The target is the heat shock protein HspQ from Planctomycetota, possibly a single domain of it: MRKVEGDSMTGGDDEIFDDLPRFVPGQLVRHRRYGYRGVVVDFDMRCQADDDWYRSNRTQPDRDQPWYHVLADGSSAVTYAAESSLEDDVISAPVRHPVVDRFFEPFDSGAGRYDRNDQPWQGWMQS

The starting binder is a nanobody: QVQLVESGGGLVQPGRSLRLSCAASGYTISRLSLAWYRQAPGKQRELVASIDYIGSTNYADSVKGRFTISRDNGKNTVYLQMNSLKPEDTAVYYCNVVDGIYWGQGTQVTVSS

Predicted complex (target, then binder):
């Protein structure tokens, strides 16, 4: 399989790897500061939160990085977290969330992740 | 949709106390970090206090020493004890999971002489 990071001898200053999100939909993540775990359902390449939400964020991570919509385990909450605030989840167990089955195929225990289906994520307008 | 319901607001005189409650239904808060926010008329929403899943707390400088956030995992509820209230504390108070994207109705606190 050809991949951008694979066999390409990029000419000069191509930083395409730095423009890619570290996490992908279906991946399990943990918040470095607040300790919750969840599954990434979607992401934005830059923070899309309005100023009121962003200013209320305690640490105000840089807006100019990927930000992730996360279905928080054991809740109905959806959180929005900067790439710098997240790390890989080491537990590799399913997420308990009322809408996880709407957006994902069943949990793949062998891979420790979910596979995203085609149901669109509406982000801040979710009802 | 987030099912956190704020209550306990009201009209009080300066120097008095109020206790706000944030009751969760439909899920368990024991693995979540929660926070209280407030928004005064004409101002942006600000973080007031937070409590993580292991009980560690943090406060905005403007409320330190006067407000106390606590959690009761058995009742699935987070509280904000607000002592020595000032007119500057007048706002709608919201509870949310930390970094949560959905907001409830909030509860109005008005401190007026």
């Amino acid at each position: 399989m050809r991949k951008v990071e694979g066999d390409s001898m990029t000419g000069g200053d191509d930083e395409i790897f730095d423009d890619l999100p570290r996490f992908v939909p279906g991946q399990l993540v943990r918040h470095r500061r607040y300790g919750y775990r969840g599954v990434v359902v979607d992401f934005d390449m830059r923070c899309q939160a309005d100023d009121d939400w962003y200013r209320s964020n305690r640490t105000q991570p840089d807006r100019d990085q990927p930000w992730y919509h996360v279905l928080a385990d054991g809740s109905s909450a959806v959180t929005y977290a900067a790439e710098s605030s997240l790390e890989d989840d080491v537990i590799s167990a399913p997420v308990r969330h009322p809408v996880v089955d709407r957006f994902f195929e069943p949990f793949d225990s062998g891979a420790g992740r979910y596979d995203r289906n085609d149901q669109p994520w509406q982000g801040w307008m979710q009802s | 949709q987030v099912q956190l319901v704020e209550s306990g607001g009201g009209l009080v005189q300066p120097g008095r106390s109020l206790r706000l409650s944030c009751a969760a239904s439909g899920y368990t808060i024991s693995r979540l970090s929660l926070a209280w926010y407030r928004q005064a008329p004409g101002k942006q929403r600000e973080l007031v206090a937070s409590i993580d899943y292991i009980g560690s707390t943090n406060y905005a400088d403007s409320v330190k020493g006067r407000f106390t956030i606590s959690r009761d995992n058995g009742k699935n509820t987070v509280y904000l004890q607000m002592n020595s209230l000032k007119p500057e504390d007048t706002a709608v108070y919201y509870c949310n999971v930390v970094d949560g994207i959905y907001w409830g109705q909030g509860t109005q606190v008005t401190v007026s002489s």

Residues are numbered sequentially along each chain, not by an antibody scheme. Every structure and every effect on binding described here is computed, and none is measured.

The site includes the target's loop at G74 to A77, the strand that follows at V78 to Y80, a patch around Y34, and the stretch from W53 to R58. In the starting model, the binder's CDR1 lies against the loop, while CDR3 makes backbone hydrogen bonds with the strand. CDR2 meets target Y34, G35 and R58, and framework residues cover target W53, R55 and S56. Each mutant is built on and compared with the reference, meaning the best design so far.

V98F, in CDR3, is predicted to impair binding severely. The valine rests against target Y34, whereas the phenylalanine mutant cannot be placed reliably on the target. The ring is probably too large for the space, although there are no new contacts from which to check this.

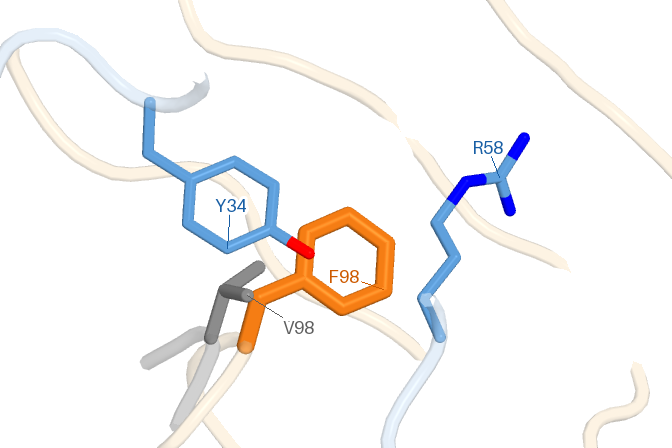
V98F is shown near target Y34 and R58, with the old side chain in gray, the new one in orange and target residues in blue. The close-ups each come from a single predicted structure, whose polar contacts are dashed; only those that persist from model to model count as bonds in the text.

L32F, in CDR1, is predicted to improve binding. The leucine touches only target S75, while the phenylalanine keeps that contact and also reaches target Y36 and A72. The larger ring seems to fill room that leucine leaves empty, outweighing the loss of a hydrogen bond from binder S33 to the backbone of target Y34. This mutant becomes the reference.

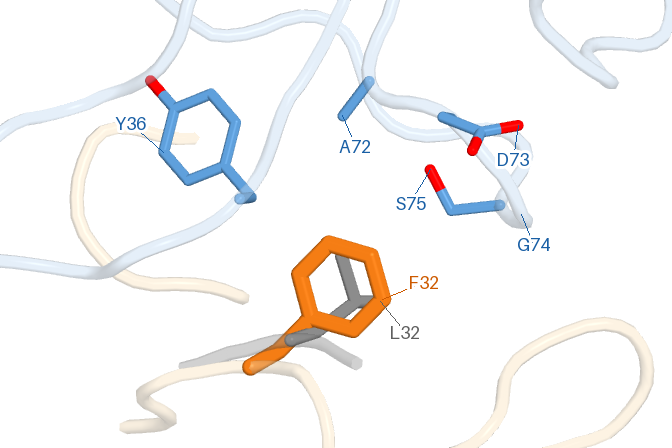
L32F is shown with target Y36 and A72 to S75.

With V98T, the prediction is impaired binding. Threonine lies against target Y34 just as valine does, but binder Y53 loses touch with target G35. The two side chains have nearly the same shape, so the likely cost is a polar hydroxyl where a methyl group suits the aromatic neighbour better. V98 stays.

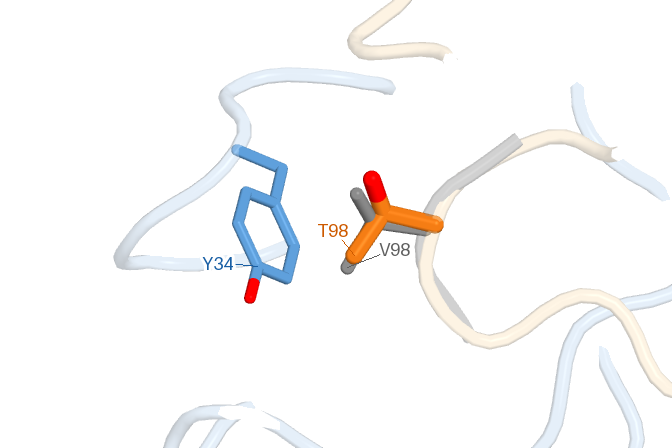
V98T is shown beside target Y34.

D99H, in CDR3, is predicted to impair binding greatly. The aspartate hydrogen-bonds to target N57, and its backbone pairs with that of target Y80. With histidine, no dependable complex emerges. A bulky ring may be hard to accommodate where the two backbones come so close.

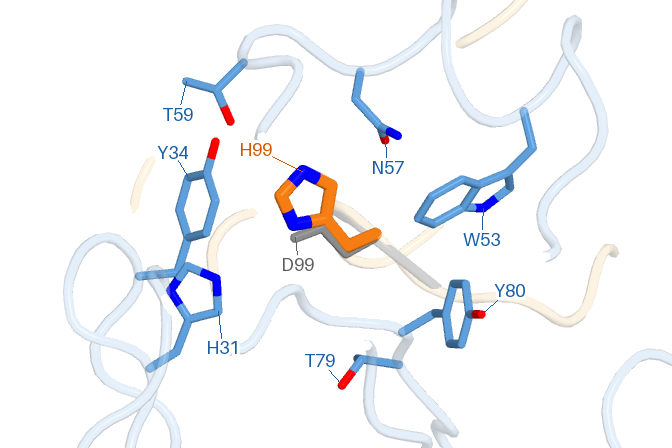
D99H is shown among target residues including W53, N57 and Y80.

V98F, now made on the reference carrying L32F, is again predicted to impair binding severely. Valine's contact with target Y34 gives way to an uncertain placement of the whole binder. The extra packing in CDR1 evidently does not rescue this mutation.

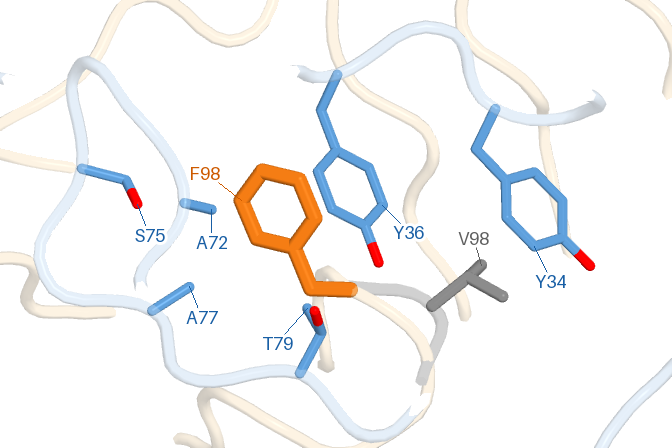
V98F is laid onto the reference pose, near target Y34, Y36, A77 and T79.

The CDR1 mutation R31F is predicted to impair binding. The arginine sits near target R96, a like charge, and the phenylalanine makes no lasting contact with the target. Removing an apparent repulsion might be expected to help, so the contacts do not explain this result. R31 is kept.

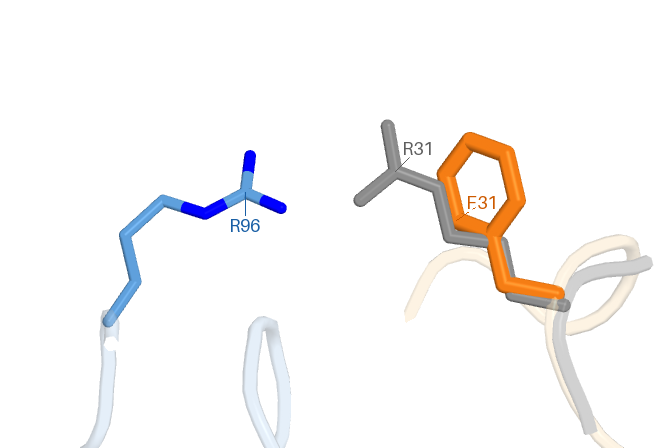
R31F is shown with target R96.

For Y27L, also in CDR1, a large impairment of binding is predicted. The tyrosine lies along target S75, S76 and A77 and hydrogen-bonds to the backbone of A77. The leucine mutant has no well-defined bound position, perhaps because a shorter, branched side chain cannot cover this loop as a flat ring does.

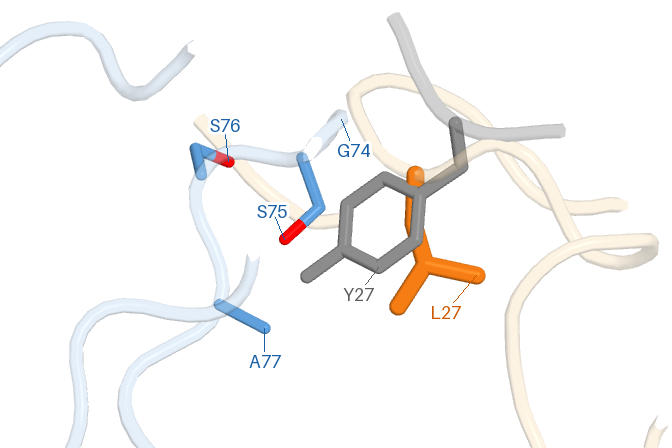
Y27L is shown against the target loop from G74 to A77.

N58Q, in CDR2, is predicted to leave binding about the same. Both amides lie against target R58, and the longer glutamine adds a hydrogen bond to it. Such a bond may gain little when both partners could otherwise bond to water. The reference keeps N58.

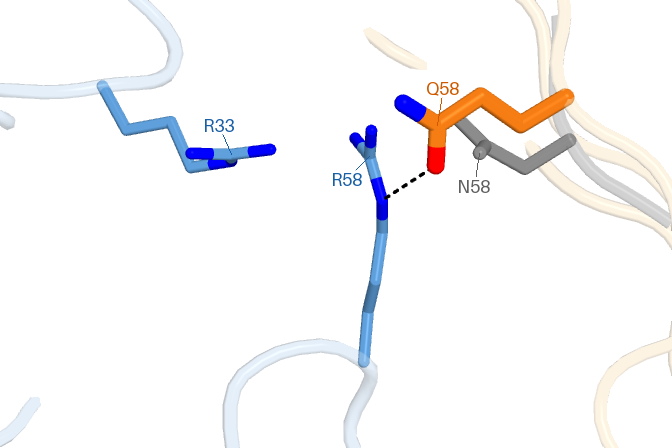
N58Q is shown with target R33 and R58.

I101W, in CDR3, leaves predicted binding essentially unchanged. The isoleucine contacts target V78, T79, Y80 and W124. Tryptophan keeps V78 and Y80, along with the backbone hydrogen bond to V78, but exchanges the others for target A49, W53 and H69. Meanwhile, binder Y27 and Y102 lose their hydrogen bonds to the backbones of target A77 and G123, respectively. Gains and losses appear to cancel, and I101 is retained.

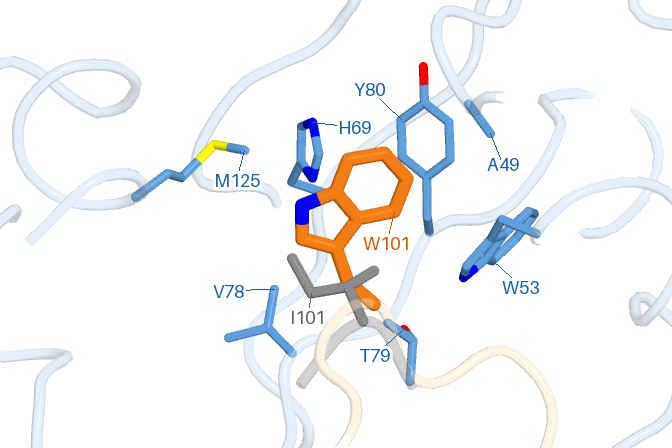
I101W is shown among target residues including A49, W53, H69, V78 and Y80.

Y27L/Y102F is predicted to impair binding strongly. In the reference, Y27 covers the target loop, while Y102 in CDR3 touches target V78 and bonds to the backbone of target G123. The double mutant yields no trustworthy arrangement. Since Y27L alone is already very damaging, this says little about Y102F.

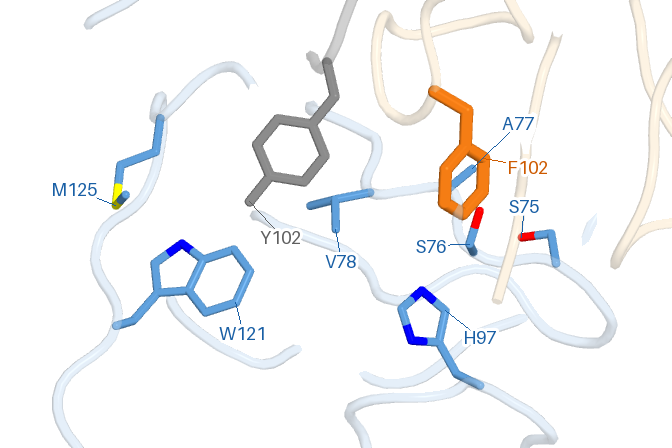
Y102F is shown with the mutant laid onto the reference pose, near target V78, W121 and M125.

Y27R/Y102K is likewise predicted to impair binding sharply. Flexible, positively charged side chains replace the rings that contact target S75 to V78, and the binder's position becomes uncertain. Either lost packing or added charge could be responsible, and this mutant alone cannot separate the two mutations.

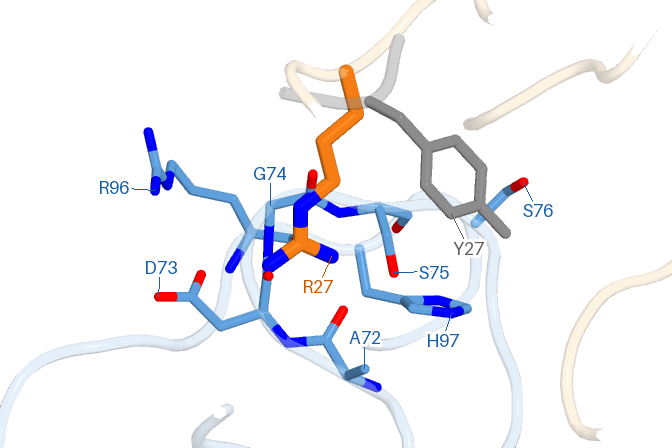
Y27R is shown with the double mutant laid onto the reference pose, near target S75, S76 and R96.

Y27R by itself is predicted to impair binding severely. The tyrosine's contacts with target S75 to A77 give way to a complex that cannot be modelled with confidence. Y27R is thus enough to account for the preceding result, leaving the effect of Y102K unknown. Neither leucine nor arginine stands in for the tyrosine.

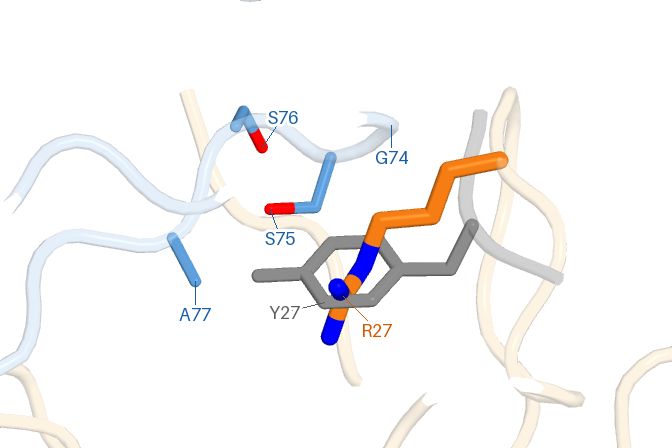
Y27R is shown beside target G74, S75, S76 and A77.

V97A, in CDR3, brings a large predicted impairment of binding. The valine sits against target A77, and trimming it to alanine leaves no reliable bound structure. This small hydrophobic contact may matter more than its size suggests, or the valine may help hold CDR3 in shape.

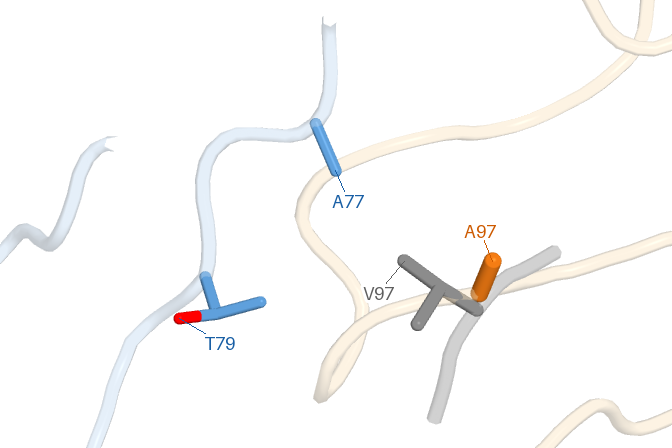
V97A is laid onto the reference pose, with target A77 and T79.

D99G is predicted to improve binding. Glycine gives up the hydrogen bond to target N57 but preserves the backbone pairing with target Y80. Elsewhere, binder Y102 gains a hydrogen bond to the backbone of target M125, and binder Y27 loses its bond to target A77. Taken with D99H, this suggests that position 99 works through its backbone and benefits from minimal bulk or greater backbone freedom. The reference now carries L32F/D99G.

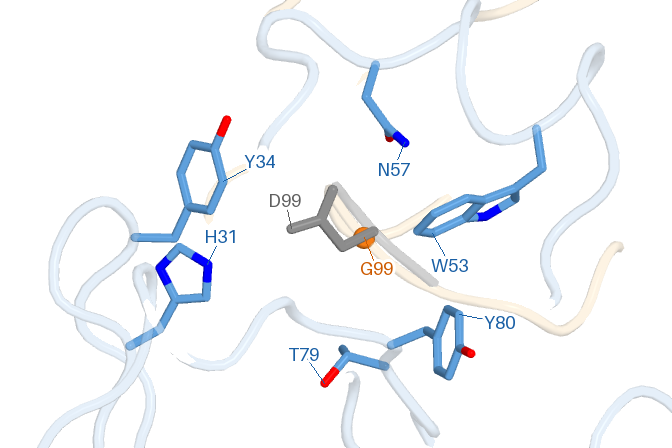
D99G is shown among target residues including Y34, W53, N57 and Y80.

T57I/G100N, pairing a CDR2 mutation with one in CDR3, is predicted to improve binding. Binder position 57 makes no persistent target contact as either threonine or isoleucine. At position 100, asparagine keeps glycine's backbone hydrogen bond to target W53, and adds contact with target A77 and a hydrogen bond to the backbone of target V78. Binder V2 also settles against target S75 and P98, while binder Y102 loses its packing against target M125. The contacts point toward G100N, but neither mutation is tested alone, so the credit belongs to the pair. Both enter the reference.

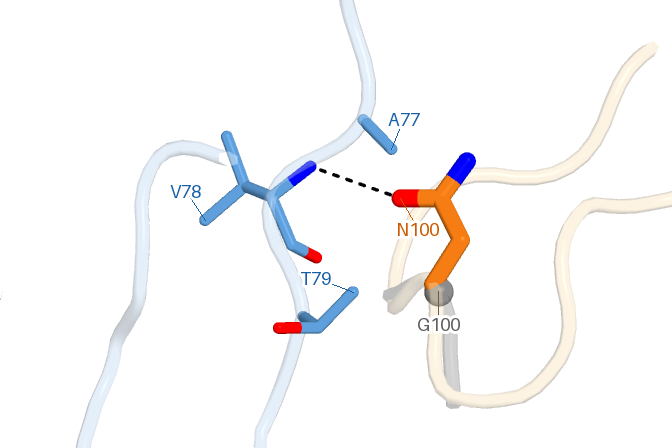
G100N is shown with target A77, V78 and T79.

Y27Q is predicted to impair binding greatly. In this reference the tyrosine touches only target S75, and glutamine does the same. The differences lie elsewhere: binder V2 loses its contacts with target S75 and S76, binder Q3 takes up contact and a hydrogen bond with S76, and binder W103 meets target W53. The tyrosine ring may therefore help organize the binder's own surface against the loop, a role that leucine and arginine could also fail to fill. Its earlier hydrogen bond to target A77 is unlikely to be the key, since D99G loses that bond and still fares better.

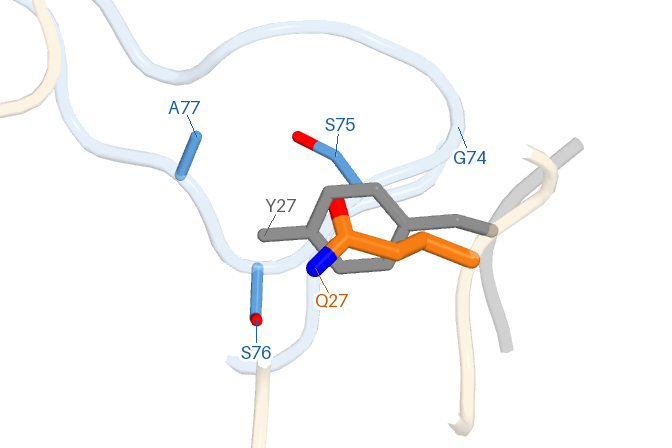
Y27Q is shown against target G74 to A77.

The best design overall is L32F/T57I/D99G/G100N, which has a confidently modelled interface and is predicted to bind far better than the starting nanobody: QVQLVESGGGLVQPGRSLRLSCAASGYTISRFSLAWYRQAPGKQRELVASIDYIGSINYADSVKGRFTISRDNGKNTVYLQMNSLKPEDTAVYYCNVVGNIYWGQGTQVTVSS

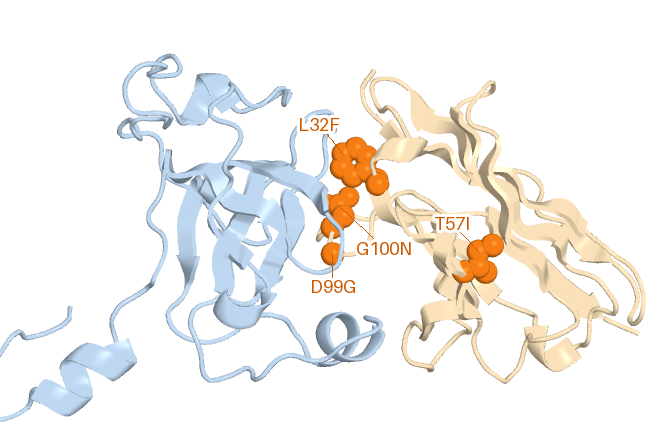
The final complex is shown with the target in pale blue, the binder in pale orange and the side chains that differ from the start as orange spheres.

Against this target, the predictions favor a CDR3 that fits closely along target A77 to Y80, with binder positions 99 and 101 pairing backbone to backbone with target Y80 and V78. Glycine is the best residue tried at 99, while 101 accepts either isoleucine or tryptophan. Binder positions 97 and 98 favor the compact, hydrophobic valine, against target A77 and Y34 respectively. Asparagine at 100 adds a bond to the target strand and is favored together with isoleucine at 57.

In CDR1, the predictions favor aromatic residues: tyrosine at 27 against the target loop, and phenylalanine at 32 reaching target Y36 and A72. In CDR2, either asparagine or glutamine serves at 58. The binder changes they disfavor are leucine, arginine or glutamine at 27, phenylalanine at 31, alanine at 97, a bulky ring or a hydroxyl at 98, and histidine at 99.